The target was an ABM domain-containing protein from Alphaproteobacteria.

Target sequence: MYARIAEFQSTSKVNCDMIIAFFQNVMIPRNIKNGQLSCEVYRVSETTGFVISSFKNKADATKVMKIMADELNEVKGNTKIKLIEGERIFRIDQ

Starting nanobody, numbered sequentially along the chain: QVQLVESGGGLVQAGGSLRLSCTASGRTDGGLLTAWFRQAPGKERDRVSAIDVGGDFTWYHDSVKGRFTISRDNAKNTVYLQMNSLKPEDTAVYYCAALVKDEKRHPRLRFYWGQGTQVTVSS

This is the structural model for those sequences.
Amino acid sequence: MYARIAEFQSTSKVNCDMIIAFFQNVMIPRNIKNGQLSCEVYRVSETTGFVISSFKNKADATKVMKIMADELNEVKGNTKIKLIEGERIFRIDQ
Amino acid sequence: QVQLVESGGGLVQAGGSLRLSCTASGRTDGGLLTAWFRQAPGKERDRVSAIDVGGDFTWYHDSVKGRFTISRDNAKNTVYLQMNSLKPEDTAVYYCAALVKDEKRHPRLRFYWGQGTQVTVSS
Repeated sequence: MYARIAEFQSTSKVNCDMIIAFFQNVMIPRNIKNGQLSCEVYRVSETTGFVISSFKNKADATKVMKIMADELNEVKGNTKIKLIEGERIFRIDQ
Repeated sequence: QVQLVESGGGLVQAGGSLRLSCTASGRTDGGLLTAWFRQAPGKERDRVSAIDVGGDFTWYHDSVKGRFTISRDNAKNTVYLQMNSLKPEDTAVYYCAALVKDEKRHPRLRFYWGQGTQVTVSS
């Protein structure tokens, strides 16, 4: 299991809402069809949030990144994006 | 360029219904999604609902879930917002916005806005 966290910060509330709409309605559904296992979007403030993406392995995460790389570059004009990713080394459920 | 025109706003009593329309014209062949926003007096513009170009994925703000329905008619280049069980707090100017991909521009992803339509819900 492999995860990517994308932190985002937009220049305004309206831009943040637009980017979230793009994630929810366009980017995430396509990524799920192309091998992403799950996606969760979290709102932190009017201008900030983060996305947690899960994949079976690093290869699938890399494949999905290639599919969305150009779009991610397009959104950086209005939104700062910081990515971290890694292997799952522990899980416990209630 | 894409032009968006909203219609269907007006005055309605609480509990009533309205249907908003957003009609797109111009270079619409790269459309990706349409979203409804609203702006109440003294407040920032908030996202209300969104629909992708295929009509497969919809989103609603929690304050309107179960009351509002977004839909599209691609033959007419029109997106609808059916607003039921209206409340005074739904009073706002409603704007549509469209995300369009134009391969010949930078940035290639652009949002276009309509001019807005007033919705007033009286108690």

None of these binders was made or tested; all structures and binding effects are predictions.

## Mutant 1

The starting nanobody, the first template, received aspartate in place of Leu33, isoleucine in place of Thr58 and histidine in place of Leu109. Leu33 (CDR1) had rested on the target's Ala21, Phe22 and Val26, Thr58 (CDR2) had grazed its Asn25, and Leu109 (CDR3) had pressed against its Phe22 and Glu74.

The predicted result was a large loss of binding, with no reliable pose. Both leucines had covered the same aromatic ring, which polar replacements probably suited poorly.

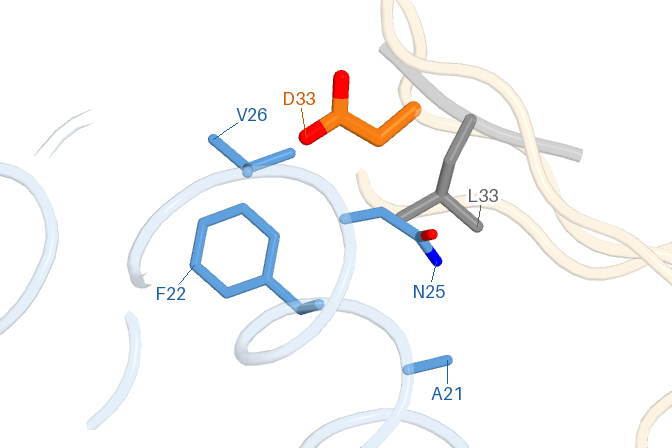
Aspartate in place of Leu33 near the target's Ala21, Phe22, Asn25 and Val26, with the old side chain gray, the new one orange and target residues blue. Only one of the repeated predictions is pictured each time, with dashes for its possible hydrogen bonds; some don't hold up in repeat predictions, and the text doesn't count them.

## Mutant 2

This one had arginine in place of Ile51, lysine in place of Leu109 and valine in place of Phe111. Ile51 had brushed the target's Asn25, Leu109 had met its Phe22 and Glu74, and Phe111 (CDR3) had covered its Met18.

With these introduced, computed affinity fell sharply, and the placement became uncertain. Adding charge while shrinking hydrophobic cover may have been responsible.

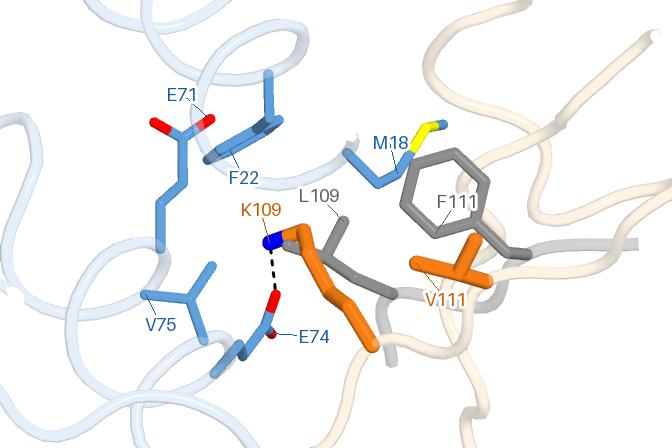
Lysine at 109 and valine at 111 near the target's Met18, Phe22 and Glu74.

## Mutant 3

CDR3 took phenylalanine in place of Pro107, tryptophan in place of Arg108 and tyrosine in place of Phe111. Pro107 had skimmed the target's Glu74, Arg108 had formed salt bridges with its Asp70 and Glu74, and Phe111 had lain on its Met18.

Predicted affinity ended far below the template's, without a dependable complex. Tryptophan cannot form salt bridges, one plausible cause among the three changes.

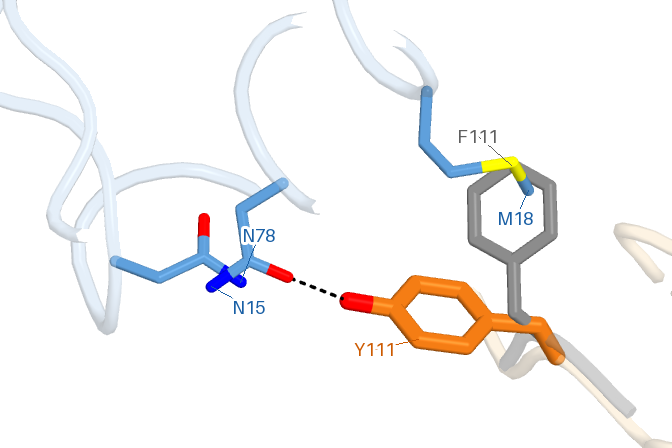
Tyrosine at 111 beside the target's Asn15, Met18 and Asn78.

## Mutant 4

The substitutions were glycine in place of Leu33, serine in place of Phe57 and arginine in place of Pro107. Leu33 had covered the target's Phe22 patch, and Pro107 had bordered its Glu74. Phe57 (CDR2) had leaned on the target's Pro29 and made a backbone hydrogen bond to its Asn25.

With these applied, binding was expected to be much reduced, and no clear pose emerged. Glycine offers no side chain for packing, so position 33 was a reasonable suspect.

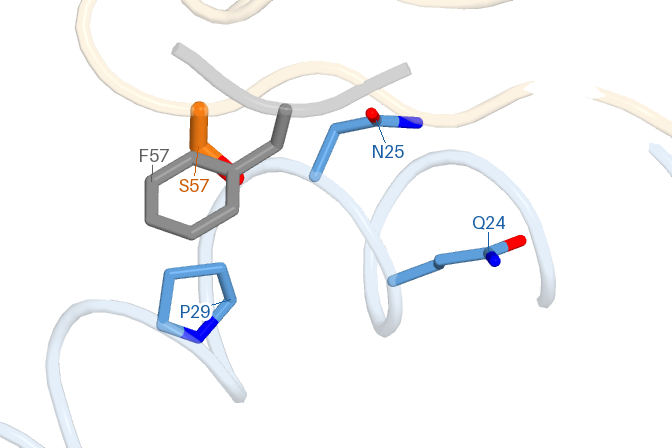
Serine at 57 near the target's Gln24, Asn25 and Pro29.

## Mutant 5

This mutant carried asparagine in place of Thr58, serine in place of Trp59 and tyrosine in place of His106. Trp59 had packed against the target's Gln24, while Thr58 and His106 had only grazed its Asn25 and Glu74, respectively.

The prediction was essentially no change in binding, and the template stayed. Ser59 hydrogen-bonded to the target's Asn25 and framework Phe37 reached its Met18, but Phe57 lost its backbone bond. The gains and losses may have cancelled.

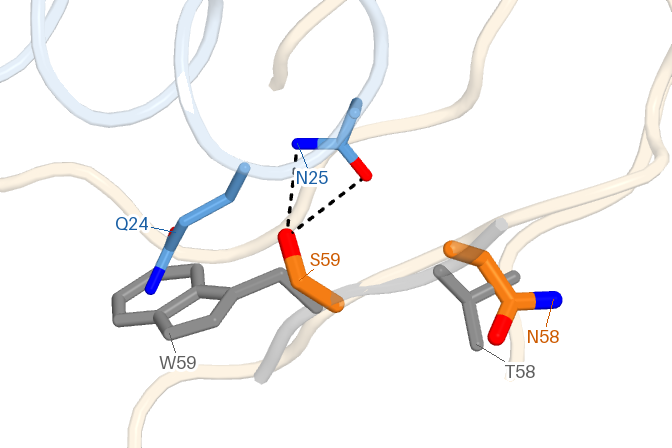
Serine at 59 and asparagine at 58 beside the target's Gln24 and Asn25.

## Mutant 6

The only substitution was valine in place of Phe57, which had touched the target's Pro29 and bonded through its backbone to Asn25.

Modelled affinity rose, and this became the template. Val57 kept both interactions and also packed against Asn25. A compact, branched side chain apparently fitted this stretch of helix more closely than a ring.

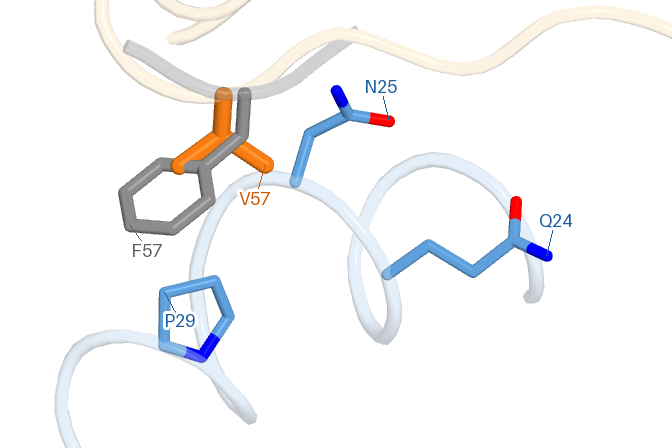
Valine at 57 against the target's Gln24, Asn25 and Pro29.

## Mutant 7

Next came glycine in place of Leu32, serine in place of Thr58 and valine in place of Leu99. Leu32 (CDR1) had lightly touched the target's Phe22 and Val26, Thr58 had edged its Asn25, and Leu99 (CDR3) had sat against its Phe22.

Computed affinity was greatly diminished, and the pose could not be trusted. All three side chains shrank, perhaps leaving Phe22 too thinly covered.

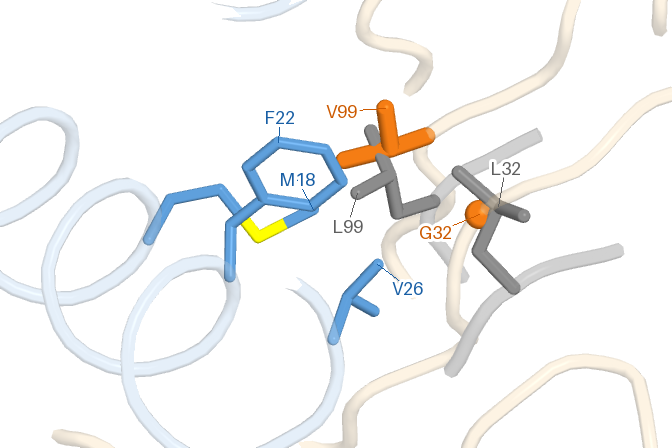
Valine at 99 and glycine at 32 around the target's Met18, Phe22 and Val26.

## Mutant 8

CDR2 received proline in place of Val57 and tyrosine in place of Thr58. Val57 had held the target's Asn25 and Pro29, with a backbone hydrogen bond to the former, which Thr58 had just reached.

Binding was predicted to weaken severely, with no settled placement. Proline lacks a backbone NH and restricts loop shape, which could have disrupted that bond, though tyrosine's bulk may also have mattered.

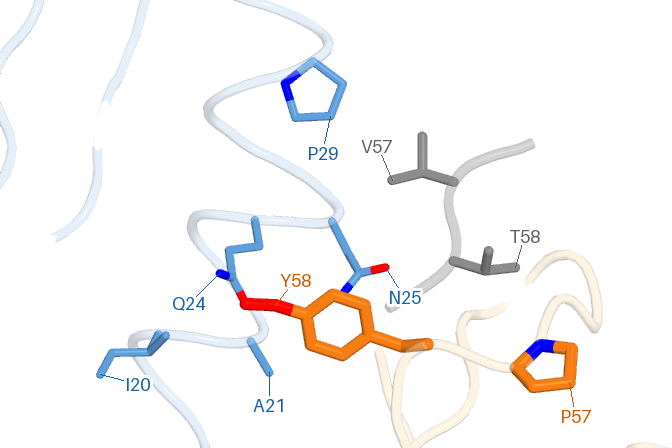
Proline at 57 and tyrosine at 58 near the target's Gln24, Asn25 and Pro29.

## Mutant 9

This one combined phenylalanine in place of Leu32, histidine in place of Asp52 and tyrosine in place of Arg108. Leu32 had skirted the target's Phe22 and Val26, Asp52 (CDR2) had packed against its Asn25, and Arg108 had paired with its Glu74.

The expected result was a heavy loss of binding, and the complex was poorly defined. As in mutant 3, a positive charge facing acidic residues had gone, but again with other changes.

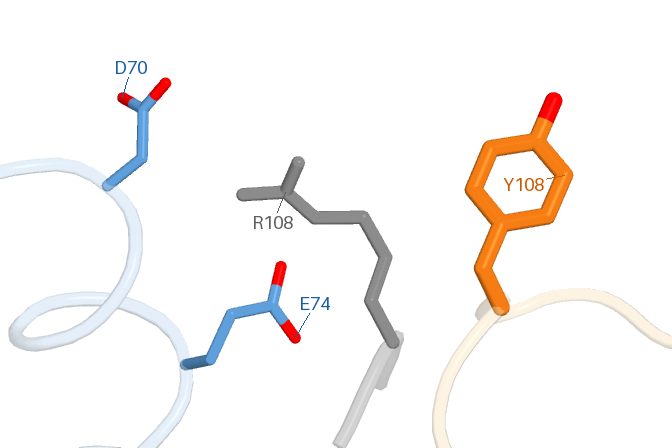
Tyrosine at 108 near the target's Asp70 and Glu74, with the mutant laid onto the template's pose.

## Mutant 10

Here the binder had valine in place of Leu33, proline in place of Ile51 and glutamate in place of Ala97. Leu33 had spanned the target's Ala21, Phe22 and Val26; Ile51 and Ala97 had made glancing contact with its Asn25 and Met18, respectively.

Predicted affinity dropped steeply, leaving no credible pose. Proline could have distorted the strand entering CDR2, and glutamate would have put charge beside a hydrophobic methionine.

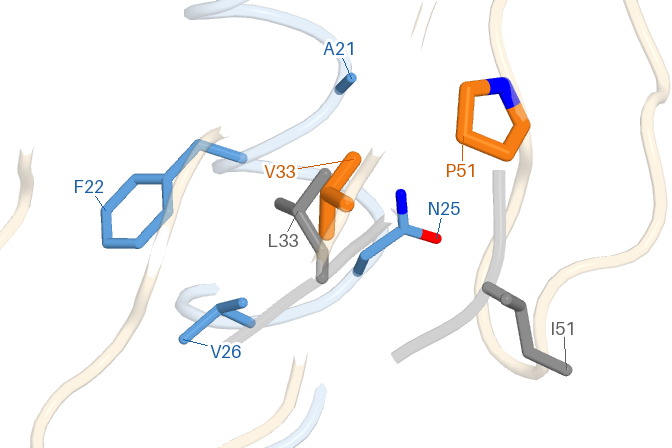
Valine at 33 and proline at 51 near the target's Ala21, Phe22, Asn25 and Val26.

## Mutant 11

The pair was serine in place of Val57 and arginine in place of Pro107. Val57 had engaged the target's Asn25 and Pro29, while Pro107 had hardly reached its Glu74.

Modelled affinity fell below the template's. Ser57 hydrogen-bonded to Asn25 but left Pro29. Arg107 packed against Glu74, while Arg108 lost its salt bridge there and Leu33 lost contact with the target's Phe22. The new arginine may have displaced its neighbor.

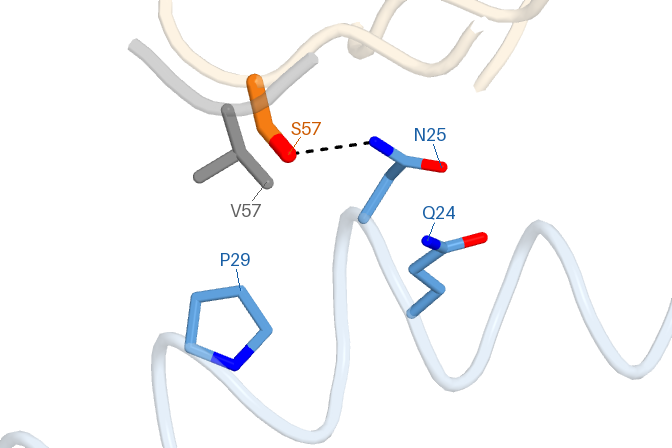
Serine at 57 facing the target's Gln24, Asn25 and Pro29.

## Mutant 12

The single substitution was arginine in place of Asp52, which had rested against the target's Asn25.

With it applied, binding was predicted to be greatly reduced. Arg52 still touched Asn25, but brought a positive charge close to the target's Lys33. Repulsion was the likely explanation.

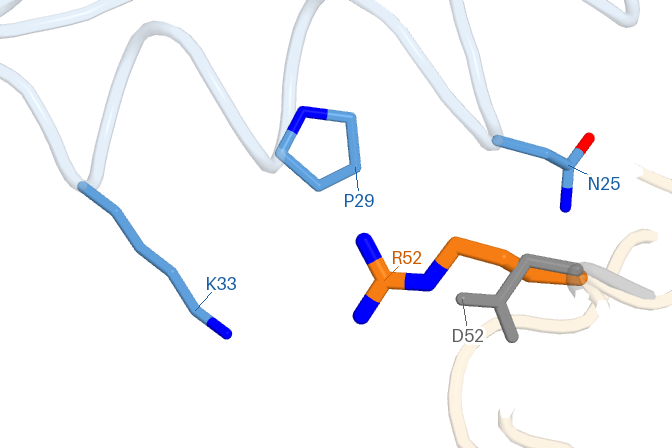
Arginine at 52 near the target's Asn25, Pro29 and Lys33.

## Mutant 13

CDR3 took leucine in place of Lys101 and phenylalanine in place of Leu109. Lys101 had grazed the target's Glu71, and Leu109 had packed against its Phe22 and Glu74.

The computed outcome was a large loss of binding. Leu101 made no lasting contact, yet Phe109 added the target's Val75, Phe111 added its Asn15 and Ile19, and Trp59 hydrogen-bonded to its Gln24. These gains did not explain the result, though removing a positive charge near an acidic helix might have contributed.

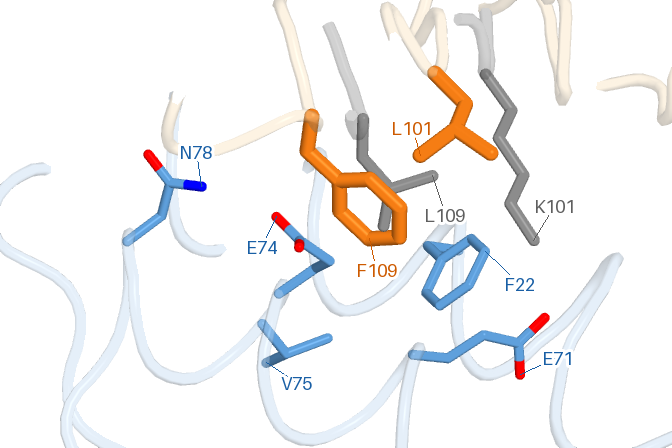
Phenylalanine at 109 and leucine at 101 near the target's Phe22, Glu71, Glu74 and Val75.

## Mutant 14

This mutant had methionine in place of Leu33, isoleucine in place of Arg108 and arginine in place of Leu109. Both leucines had touched the target's Phe22, and Arg108 had formed a salt bridge with its Glu74.

Expected affinity fell a long way, and no convincing pose remained. The changes at 108 and 109 reversed the charged and hydrophobic pattern, probably mismatching both sites.

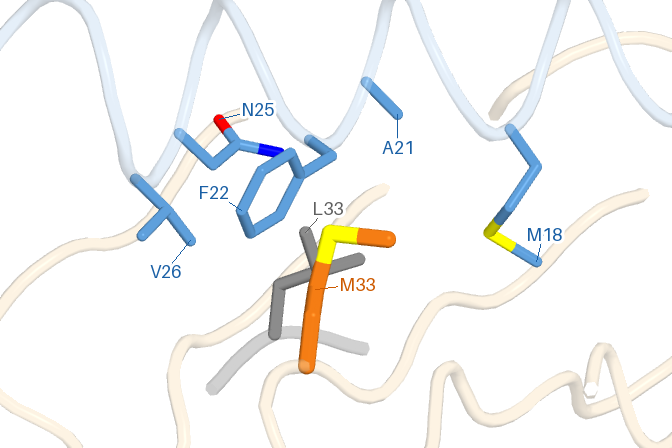
Methionine at 33 among the target's Met18, Ala21, Phe22, Asn25 and Val26.

## Mutant 15

The substitutions were tyrosine in place of Leu32 and asparagine in place of Asp52. Leu32 had only brushed the target's Phe22 and Val26, and Asp52 had lain against its Asn25.

Predicted affinity improved, and both were carried into the new template. Tyr32 packed against Phe22 and Val26, although Leu33 gave up Val26, and Asn52 stayed on Asn25. The binder's Asp56 gained a salt bridge to the target's Lys33, and Leu109 reached its Val75. Fuller hydrophobic cover and a neutral amide at 52 could each have helped.

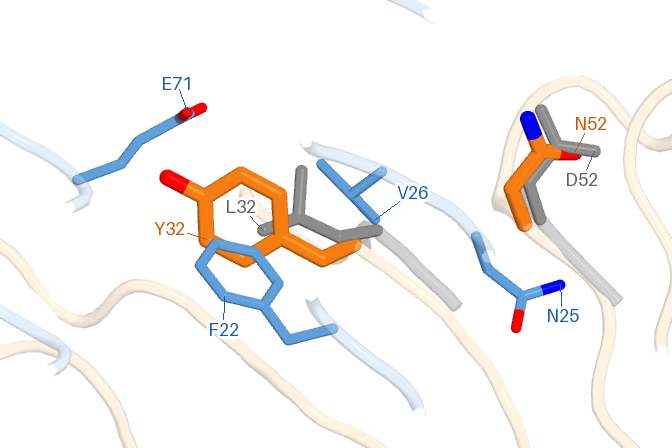
Tyrosine at 32 and asparagine at 52 with the target's Phe22, Asn25, Val26 and Glu71.

## Mutant 16

This one carried phenylalanine in place of Ala50, aspartate in place of Asn52 and histidine in place of Arg108. Ala50 had skimmed the target's Asn25, Asn52 had packed against it, and Arg108 had paired with the target's Glu74.

Modelled binding was much reduced. Phe50 pressed against Ala21 and Asn25, Asp52 withdrew, and His108 offered Glu74 a hydrogen bond but no salt bridge. Framework Arg47 lost the target's Ala21 and Gln24 and approached its like-charged Arg43, suggesting that the new ring had crowded it out.

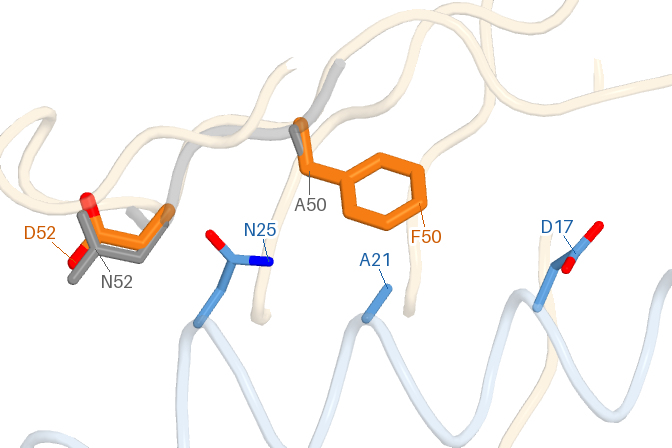
Phenylalanine at 50 and aspartate at 52 near the target's Asp17, Ala21 and Asn25.

## Mutant 17

The binder received serine in place of Val57, isoleucine in place of Leu99 and arginine in place of Lys101. Val57 had contacted the target's Asn25 and Pro29, Leu99 had covered its Met18 and Phe22, and Lys101 had held no stable contact.

The predicted result was improved binding, and all three entered the template. Arg101 formed salt bridges with the target's Asp70 and Glu74, Ile99 kept leucine's contacts, and Ser57 hydrogen-bonded to Asn25. Leu33 and Phe111 also extended their packing. Since Ser57 had appeared in weaker mutants too, the new salt bridges were the likelier cause, though this was not isolated.

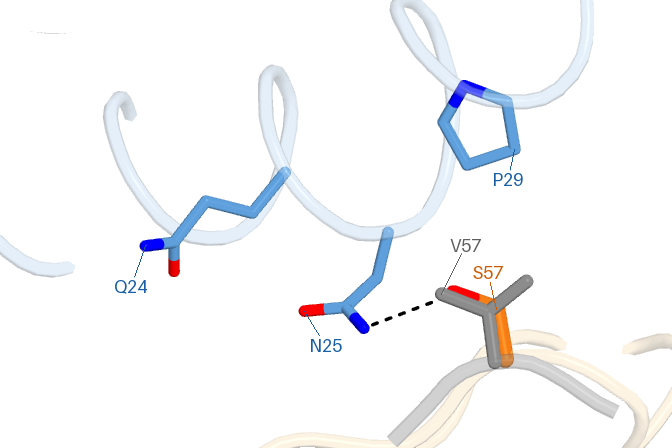
Serine at 57 alongside the target's Gln24, Asn25 and Pro29.

## Mutant 18

This mutant combined phenylalanine in place of Leu33, asparagine in place of Leu109 and glutamate in place of Phe111. Leu33 had met the target's Ala21, Asn25 and Val26; Leu109 its Phe22, Glu74 and Val75; and Phe111 its Asn15, Met18 and Ile19.

Computed affinity fell drastically, with no trustworthy pose. Two hydrophobic contacts had been handed to polar side chains, which would probably be costly to bury.

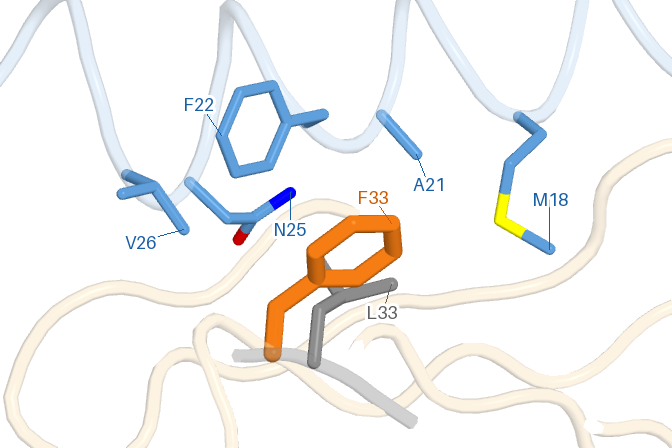
Phenylalanine at 33 near the target's Met18, Ala21, Phe22, Asn25 and Val26.

## Mutant 19

The lone substitution was valine in place of Leu109, which had packed against the target's Phe22, Glu74 and Val75 and made a backbone hydrogen bond to its Asn78.

Predicted affinity was about the same, so the template kept leucine. Val109 preserved the packing but not the hydrogen bond, and nearby contacts shifted in both directions. The site seemed to tolerate a smaller aliphatic residue.

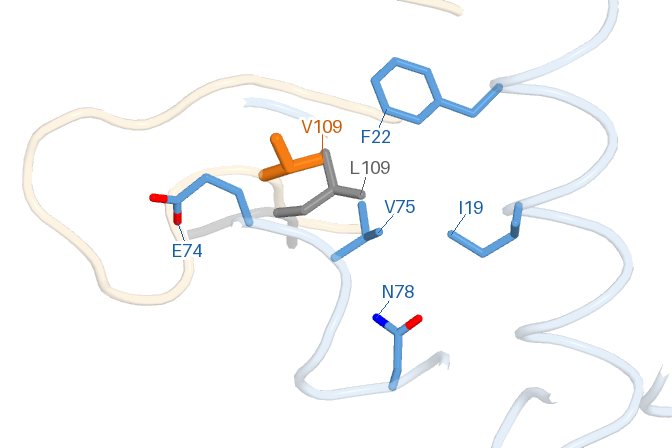
Valine at 109 among the target's Ile19, Phe22, Glu74, Val75 and Asn78.

## What the predictions favored

Mutant 17 was best overall, with Tyr32, Asn52, Ser57, Ile99 and Arg101. Its predicted binding far exceeded the starting nanobody's, and its interface was confidently modelled.

Its sequence: QVQLVESGGGLVQAGGSLRLSCTASGRTDGGYLTAWFRQAPGKERDRVSAINVGGDSTWYHDSVKGRFTISRDNAKNTVYLQMNSLKPEDTAVYYCAAIVRDEKRHPRLRFYWGQGTQVTVSS

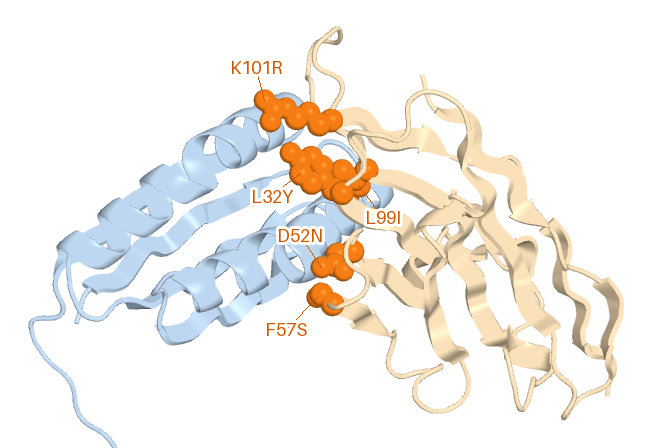
The whole final complex, with the target pale blue, the binder pale orange and side chains that differ from the start as orange spheres.

The predictions favored hydrophobic cover over the target's Met18, Phe22 and Val26, supplied by the binder's Tyr32, Leu33, Ile99, Leu109 and Phe111. Around this they favored arginines at 101 and 108 facing the target's Asp70 and Glu74, Asp56 opposite its Lys33, and compact residues at 52 and 57 against its Asn25. The unchanged framework contributed too: Phe37 and Trp113 lay on the target's Met18, Asp46 paired with its Lys13, and Arg47 bonded to its Gln24.

The clearest thing to avoid was arginine at 52. Proline in CDR2, polar residues at 33, 109 or 111, and losing Arg108 also accompanied large predicted losses, but always in combination, so those warnings were less certain.